# Nanobody variants against a RelE/ParE family toxin

The target is a toxin-antitoxin system toxin of the RelE/ParE family, from Rhizobiaceae.

Target sequence: MKYTVRLSVAAQRDIDALVDYLVVHAGEPVAQAYIDRLQTFLKGFQSFPKRGTVRSEIRDGLRIVGFERSLSIAFTVKGETVYILRVMSGGQELRLYDE

Starting nanobody (VHH), numbered sequentially rather than by an antibody scheme: QVQLQESGGGLVQAGGSLRLSCTTSGFESDYAIISWFRQAPGEEREFVGRIYVRFGLTRYADSVKGRFTISRDNAKNTFYLQMNSLKTEDTAVYYCAASESLTDEYYWGQGTQVTVSS

A model of the two together, with the target as the first chain:
């Protein structure tokens, strides 16, 4: 079974900020390699959607999974779709209430 | 409707150069990922390179690194694959492919044949 994976506007902005940061601080080759690995990881939700830790106490259906010990990815699974809500670097506060 | 049209394929001698074009329509290009793949007869489709359009970031397969370059014509929704120092093993059908985001499936062009003779 193959799930559809959708990025929220907030998740897209999170990824944009991450890439901008990596280009400045680590350079384009490192940023490119990192975003390639992130893309592969995000596409993995198509086959393995119910990953990570369930955090229903924060928001019904919320799940959080780590990527390479550097990011926390907040997402939900509804029907056959995975909604990527946020992509947060270490130390960032989870701000789902603003939604 | 996303549409992709490759052009520029042909016959070229080893050591030569060729530039492929991929004209795109029907999607928002700010978040697009444009990739080139190739497939030789009897082989699986192989990644050649890609560009993350918003950031101008490129990546290439090891087999073509230093010889191939992806670029964009900002005014024309056209992407190029400049292929230099061509080898006979570069002979394949070359496909451009587009994705509208990191997680979307690829839309594929029809392919253009590149033949490198010794």
């Amino acid at each position: 079974m193959k799930y559809t994976v959708r990025l929220s506007v907030a998740a897209q902005r999170d990824i944009d900020a991450l890439v901008d940061y990596l280009v400045v601080h680590a350079g384009e080759p490192v940023a490119q390699a990192y975003i390639d690995r992130l893309q592969t990881f995000l596409k993995g939700f198509q086959s393995f959607p119910k990953r990570g830790t369930v955090r229903s106490e924060i928001r019904d259906g919320l799940r959080i999974v780590g990527f390479e010990r550097s990011l926390s990815i907040a997402f939900t699974v509804k029907g056959e779709t995975v909604y990527i809500l946020r992509v947060m670097s270490g130390g960032q506060e989870l701000r789902l209430y603003d939604e | 409707q996303v549409q992709l049209q490759e052009s520029g394929g042909g016959l070229v001698q080893a050591g030569g150069s060729l530039r492929l074009s991929c004209t795109t329509s029907g999607f928002e290009s700010d978040y697009a990922i444009i990739s080139w793949f190739r497939q030789a007869p009897g082989e699986e489709r192989e990644f050649v390179g890609r560009i993350y359009v918003r950031f101008g970031l490129t990546r290439y397969a090891d087999s073509v690194k230093g010889r191939f370059t992806i670029s964009r014509d900002n005014a024309k929704n056209t992407f190029y694959l400049q292929m230099n120092s061509l080898k006979t093993e570069d002979t394949a059908v070359y496909y451009c492919a587009a994705s509208e985001s990191l997680t979307d499936e690829y839309y594929w062009g029809q392919g253009t044949q590149v033949t490198v003779s010794s």

Every structure and every change in binding here is a computed prediction, not a measurement.

## CDR3 and the surface around target Q39

Round 1 edits the binder's CDR3 with E100->P. It would seem that this leaves predicted affinity about where it was. Neither glutamate nor proline keeps a steady contact with the target, which may be why the swap matters so little. A hydrogen bond from binder R50 to target Q39 disappears at no evident cost. The starting design remains the current lead.

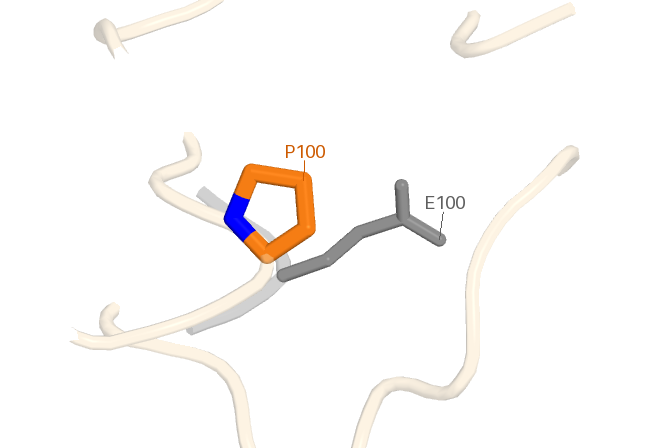
E100->P, with the old side chain in gray and the new one in orange; target residues, blue in these close-ups, are too distant to appear here. The close-ups each come from a single predicted structure, whose polar contacts are dashed; the text counts only contacts that most of the models share.

Round 2 tries L102->P in the same loop. The modelled effect on target engagement is a large reduction relative to the current lead. Leucine rests against target I15, I35 and Q39, and its backbone hydrogen-bonds to Q39. The proline variant has no reliable placement on the target, so its contacts cannot be read. Proline has less reach, lacks a backbone NH and constrains the loop, any of which could account for the loss.

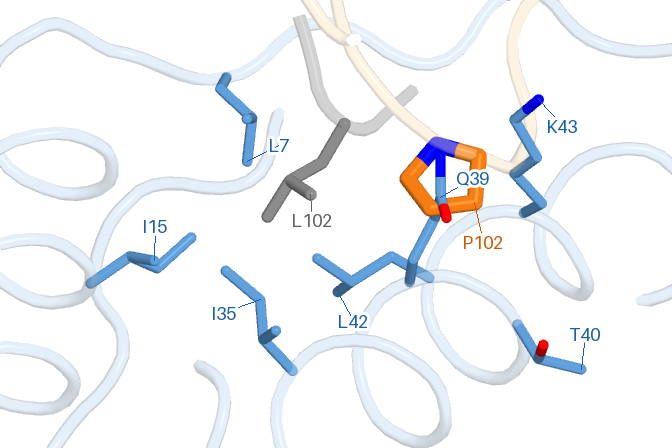
L102->P laid onto the earlier design's pose, with target residues including I15, I35 and Q39.

## CDR2 opposite target D36

Round 3 makes R50->Q in the binder's CDR2. It seems from the prediction that this variant binds about as strongly as the current lead. Arginine forms a salt bridge with target D36 and a hydrogen bond to target Q39, whereas glutamine only grazes Q39. Hydrogen bonds from binder D104 and E105 to target K43 and Q46, respectively, also go. Binder R59 has its own salt bridge to D36, which may make the one from R50 dispensable. The edit is not carried forward.

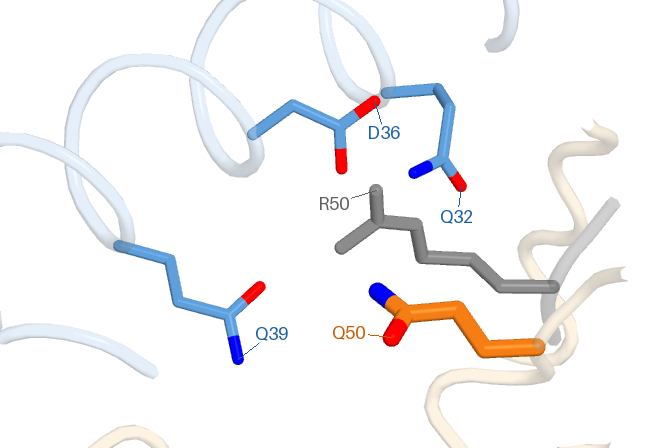
R50->Q beside target Q32, D36 and Q39.

Round 4 evaluates Y52->L, which is predicted to hurt binding. The binder's tyrosine lies against target I35 and hydrogen-bonds to target D36 and Q39, suiting a patch that is partly nonpolar and partly polar. Leucine gives no trustworthy pose. Its side chain could supply hydrophobic bulk but no hydrogen bonds, a plausible reason for the drop. Y52 stays.

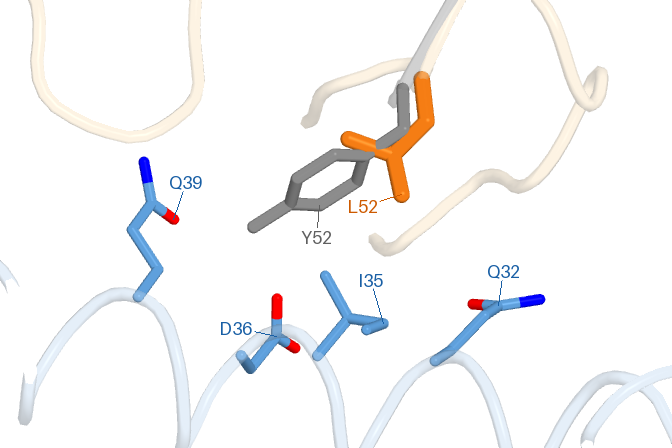
Y52->L among target Q32, I35, D36 and Q39.

## CDR1 near target Q12 and D16

Round 5 turns to the binder's CDR1 with Y31->N. Think of this edit as an upgrade to predicted binding. Tyrosine leans on target Q12 and D16, while asparagine holds no persistent contact. The gains appear in CDR2: binder R54 now packs against target Q12, binder F55 against target I35, and binder L57 against target A31, although R50 loses its hydrogen bond to target Q39. Removing the bulky ring may let the neighbouring loop settle closer to the target's helices. The N31 variant becomes the current lead.

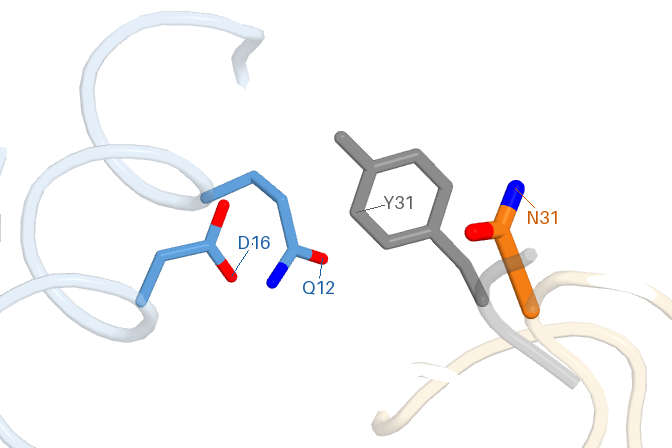
Y31->N next to target Q12 and D16.

## CDR3 contacts with the target's helices

Round 6 puts L102->F into the new lead. It would seem that this leaves computed affinity far lower. In this background the binder's leucine touches target L7 as well as I15, I35 and Q39. Phenylalanine is also hydrophobic, yet the variant cannot be placed with confidence. The site probably selects for shape, and a broad, flat ring may not fit where a branched chain does.

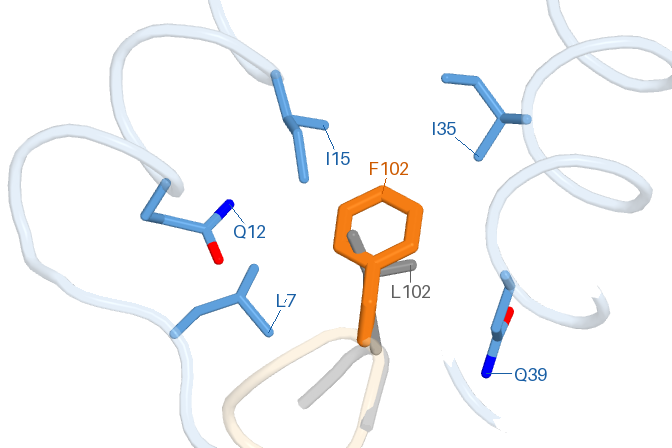
L102->F with target L7, Q12, I15, I35 and Q39.

Round 7 tests Y106->P, further along CDR3. Predicted target engagement is sharply reduced relative to the current lead. In that lead, binder Y106 hydrogen-bonds to target Q39; with proline, no dependable complex emerges. The cause could be the missing bond, the missing ring or a distorted loop, and this one substitution cannot separate them.

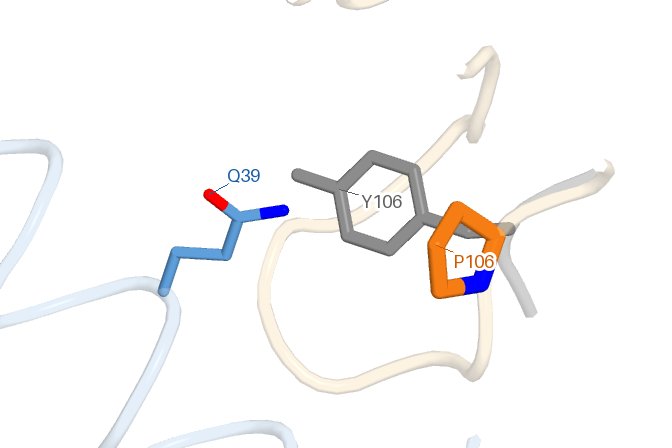
Y106->P laid onto the earlier design's pose, beside target Q39.

## The aromatic residues of CDR2

Round 8 makes Y52->N. It seems that this variant, as modelled, binds far less strongly than the current lead. Binder Y52 here packs against target I35 and D36 and hydrogen-bonds to D36 and Q39, while the asparagine variant's position is uncertain. An amide can form hydrogen bonds, but this one is probably too short to reach the same partners and offers little surface for packing.

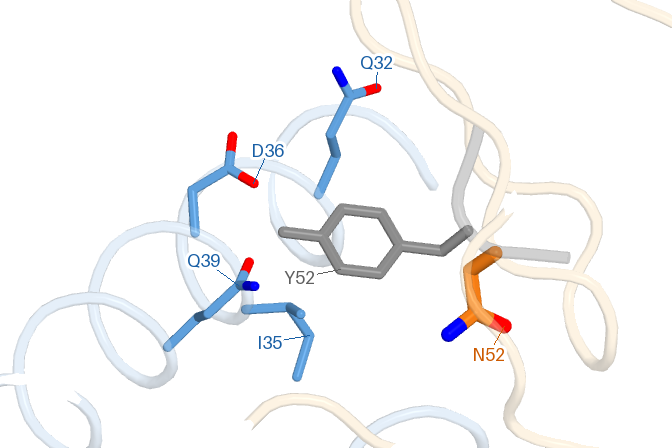
Y52->N facing target Q32, I35, D36 and Q39.

Round 9 evaluates Y52->T, which is expected to hurt binding badly. No convincing bound arrangement is found. Threonine has a hydroxyl, as tyrosine does, but carries it close to the backbone. The likely lesson is that reaching target D36 and Q39 takes a long side chain as well as a polar group.

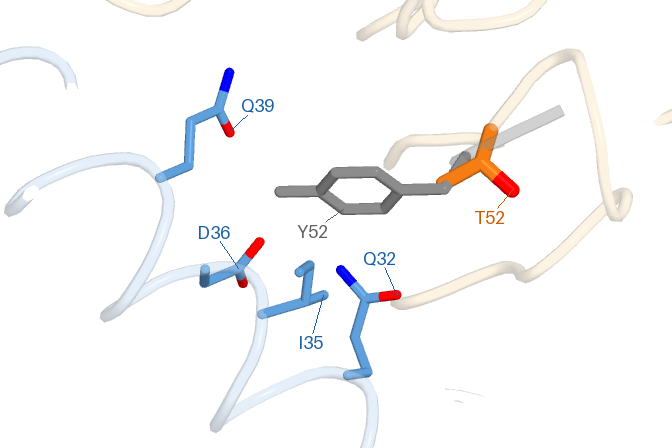
Y52->T laid onto the earlier design's pose, near target Q32, I35, D36 and Q39.

Round 10 tries Y52->V. Think of it as a large downgrade to predicted binding. The pose is again unresolved, and valine has neither tyrosine's ring to cover target I35 nor its hydroxyl. Leucine, the largest replacement tried, costs less than the smaller ones, though against an earlier lead. Together these variants suggest that the position needs both bulk and a far-reaching polar group. The current lead keeps Y52.

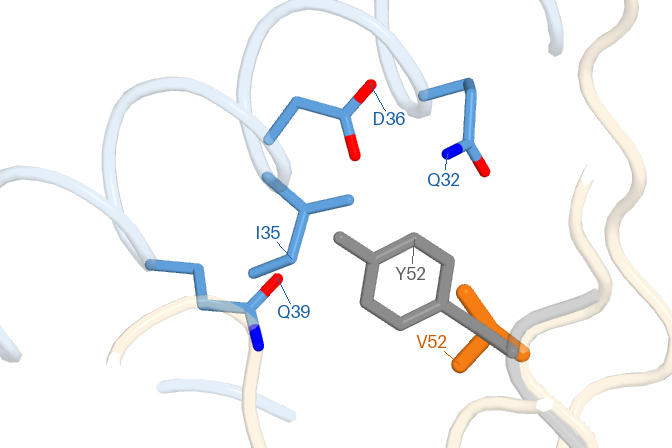
Y52->V laid onto the earlier design's pose, with target Q32, I35, D36 and Q39.

Round 11 moves along the loop to F55->N. This would seem to leave modelled affinity much lower. The binder's phenylalanine spans target D16, V19 and I35, whereas the asparagine variant yields no credible pose. A small polar side chain presumably cannot replace the ring's cover over the nonpolar V19 and I35.

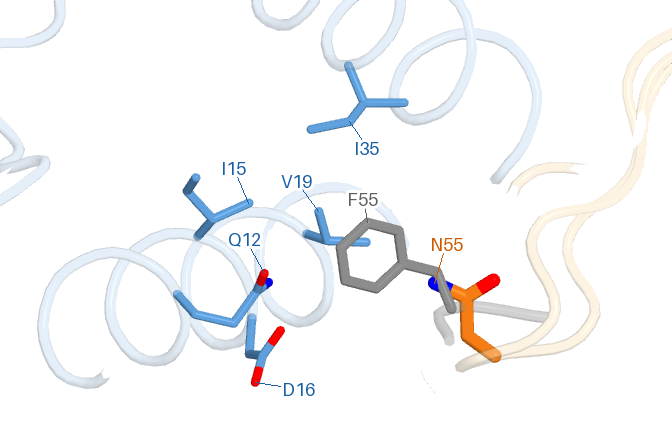
F55->N laid onto the earlier design's pose, with target residues including D16, V19 and I35.

Round 12 tests F55->Y. The predicted effect on target engagement is an improvement over the current lead. Tyrosine preserves the packing against target D16, V19 and I35 and adds hydrogen bonds to target Q12 and D16. The two side chains differ only by a hydroxyl, so the gain likely comes from pairing that group with the polar edge of the patch. The current lead now carries N31 and Y55.

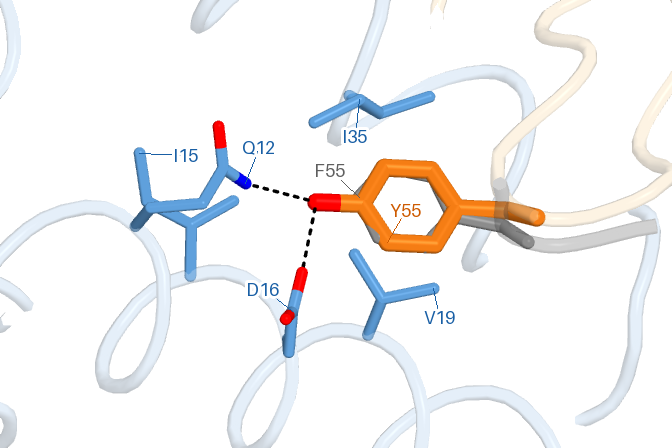
F55->Y among target Q12, I15, D16, V19 and I35.

## CDR3 and the patch around target L7 and L42

Round 13 makes S101->Y in the binder's CDR3. It seems from the prediction that this variant binds far more strongly than the current lead. Serine only brushes target Q39. Tyrosine packs against target I35 and Q39, hydrogen-bonds to the backbone of both, and uses its own backbone for another bond to Q39. It appears to fill space that serine leaves open and to anchor the loop on the helix.

The surrounding interface shifts too. Binder N31 gains a hydrogen bond to target Q12, binder R50 regains its bond to target Q39, and binder R59 packs against target Q32. In exchange, binder Y55 leaves target I35, binder L102 leaves target I15, and binder T58 loses a backbone hydrogen bond to target Q32. Some of the benefit may lie in this rearrangement. Y101 joins N31 and Y55 in the current lead.

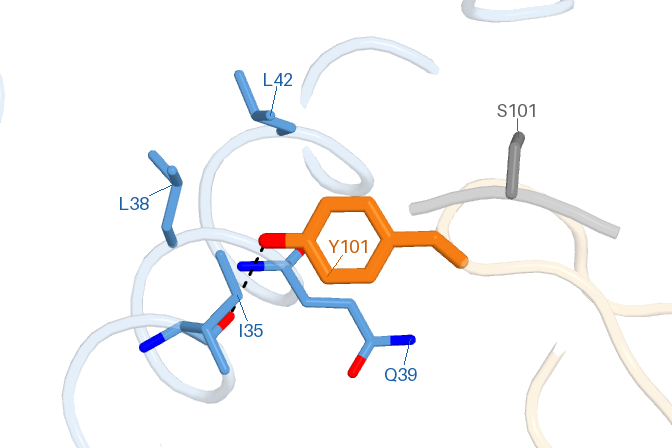
S101->Y against target I35, L38, Q39 and L42.

Round 14 evaluates Y101->W, which is computed to neither help nor hurt binding appreciably. Tryptophan gives up tyrosine's hydrogen bonds to the target's main chain but keeps the bond from its own backbone to target Q39. It spreads over target L7, I15, I35, L38, Q39 and L42, and binder L102 also picks up contact with Q39. Broader hydrophobic packing may offset the lost polar bonds. The current lead retains Y101.

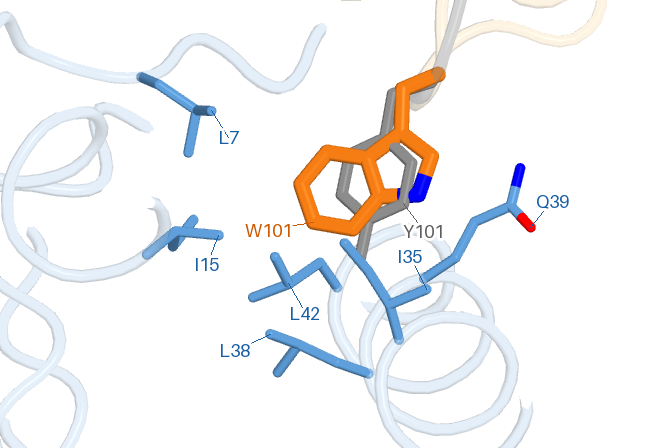
Y101->W surrounded by target L7, I15, I35, L38, Q39 and L42.

Round 15 tries L102->W. Think of this as a steep downgrade to expected binding. The binder's leucine now sits against target L7 and L42, with a backbone hydrogen bond to target Q46. Tryptophan keeps L7 and that bond but trades L42 for target V5.

Next door, binder Y101 loses its hydrogen bonds to the backbone of target I35 and Q39, and binder R50 loses its bond to Q39. New packing of binder I33 on target Q39 and binder Y55 on target I35 does not compensate. The large ring plausibly nudges the loop out of the position Y101 needs.

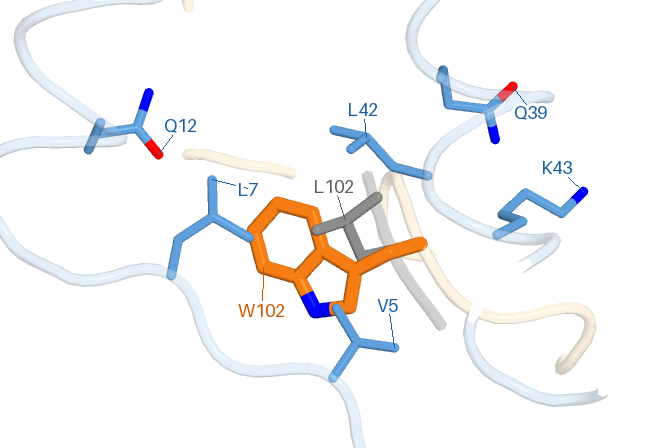
L102->W with target residues including V5, L7, Q39 and L42.

Round 16 makes L102->I. It would seem that this leaves predicted affinity lower. Isoleucine keeps contact with target L42, exchanges target L7 for V5, and lacks the backbone hydrogen bond to target Q46. It matches leucine in size, so branching closer to the backbone is the likely difficulty. The current lead keeps L102.

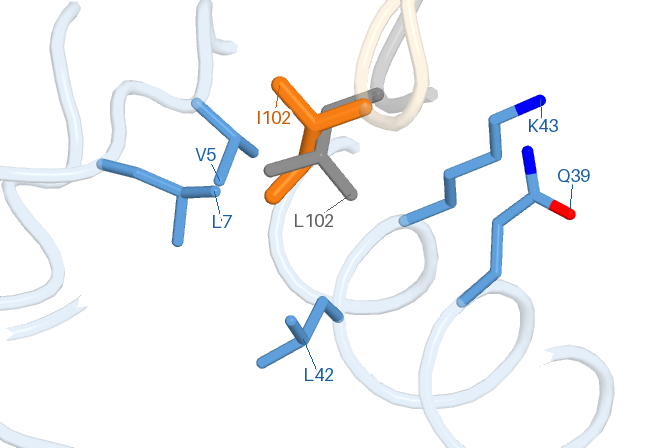
L102->I beside target V5, L7, Q39, L42 and K43.

## The whole interface

The best design of the series combines Y31->N, F55->Y and S101->Y. It is predicted to bind far better than the start, and its interface is modelled with confidence.

Final sequence: QVQLQESGGGLVQAGGSLRLSCTTSGFESDNAIISWFRQAPGEEREFVGRIYVRYGLTRYADSVKGRFTISRDNAKNTFYLQMNSLKTEDTAVYYCAASEYLTDEYYWGQGTQVTVSS

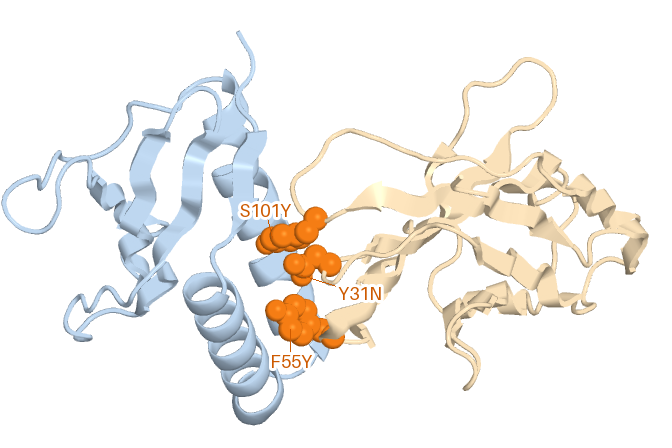
The whole final complex, with the target in pale blue, the binder in pale orange and the side chains that differ from the start as orange spheres.

The predictions favor a binder that lays aromatic rings on the target's helices and pairs them with nearby polar groups. At binder position 55, tyrosine covers target I15 and V19 while bonding to Q12 and D16. Position 101 prefers a large aromatic against target I35 and Q39, with tyrosine and tryptophan about equal. Position 52 favors tyrosine over every replacement tried, although in the final model it retains only its packing on target I35, so the ring may matter more than its earlier hydrogen bonds. Position 102 favors leucine against target L7 and L42, and position 31 does better with asparagine than with tyrosine.

Complementary charges surround these residues in the model: binder R54 meets target D16, binder R50 and R59 meet target D36, and binder D104 meets target K2 and K43. Of these, only R50 is varied, and glutamine serves about as well.

The predictions argue against small or aliphatic residues at binder position 52, asparagine at 55, and aromatic rings or isoleucine at 102. Proline is tolerated at 100, which makes no steady contact with the target, but is strongly disfavored at 102 and 106.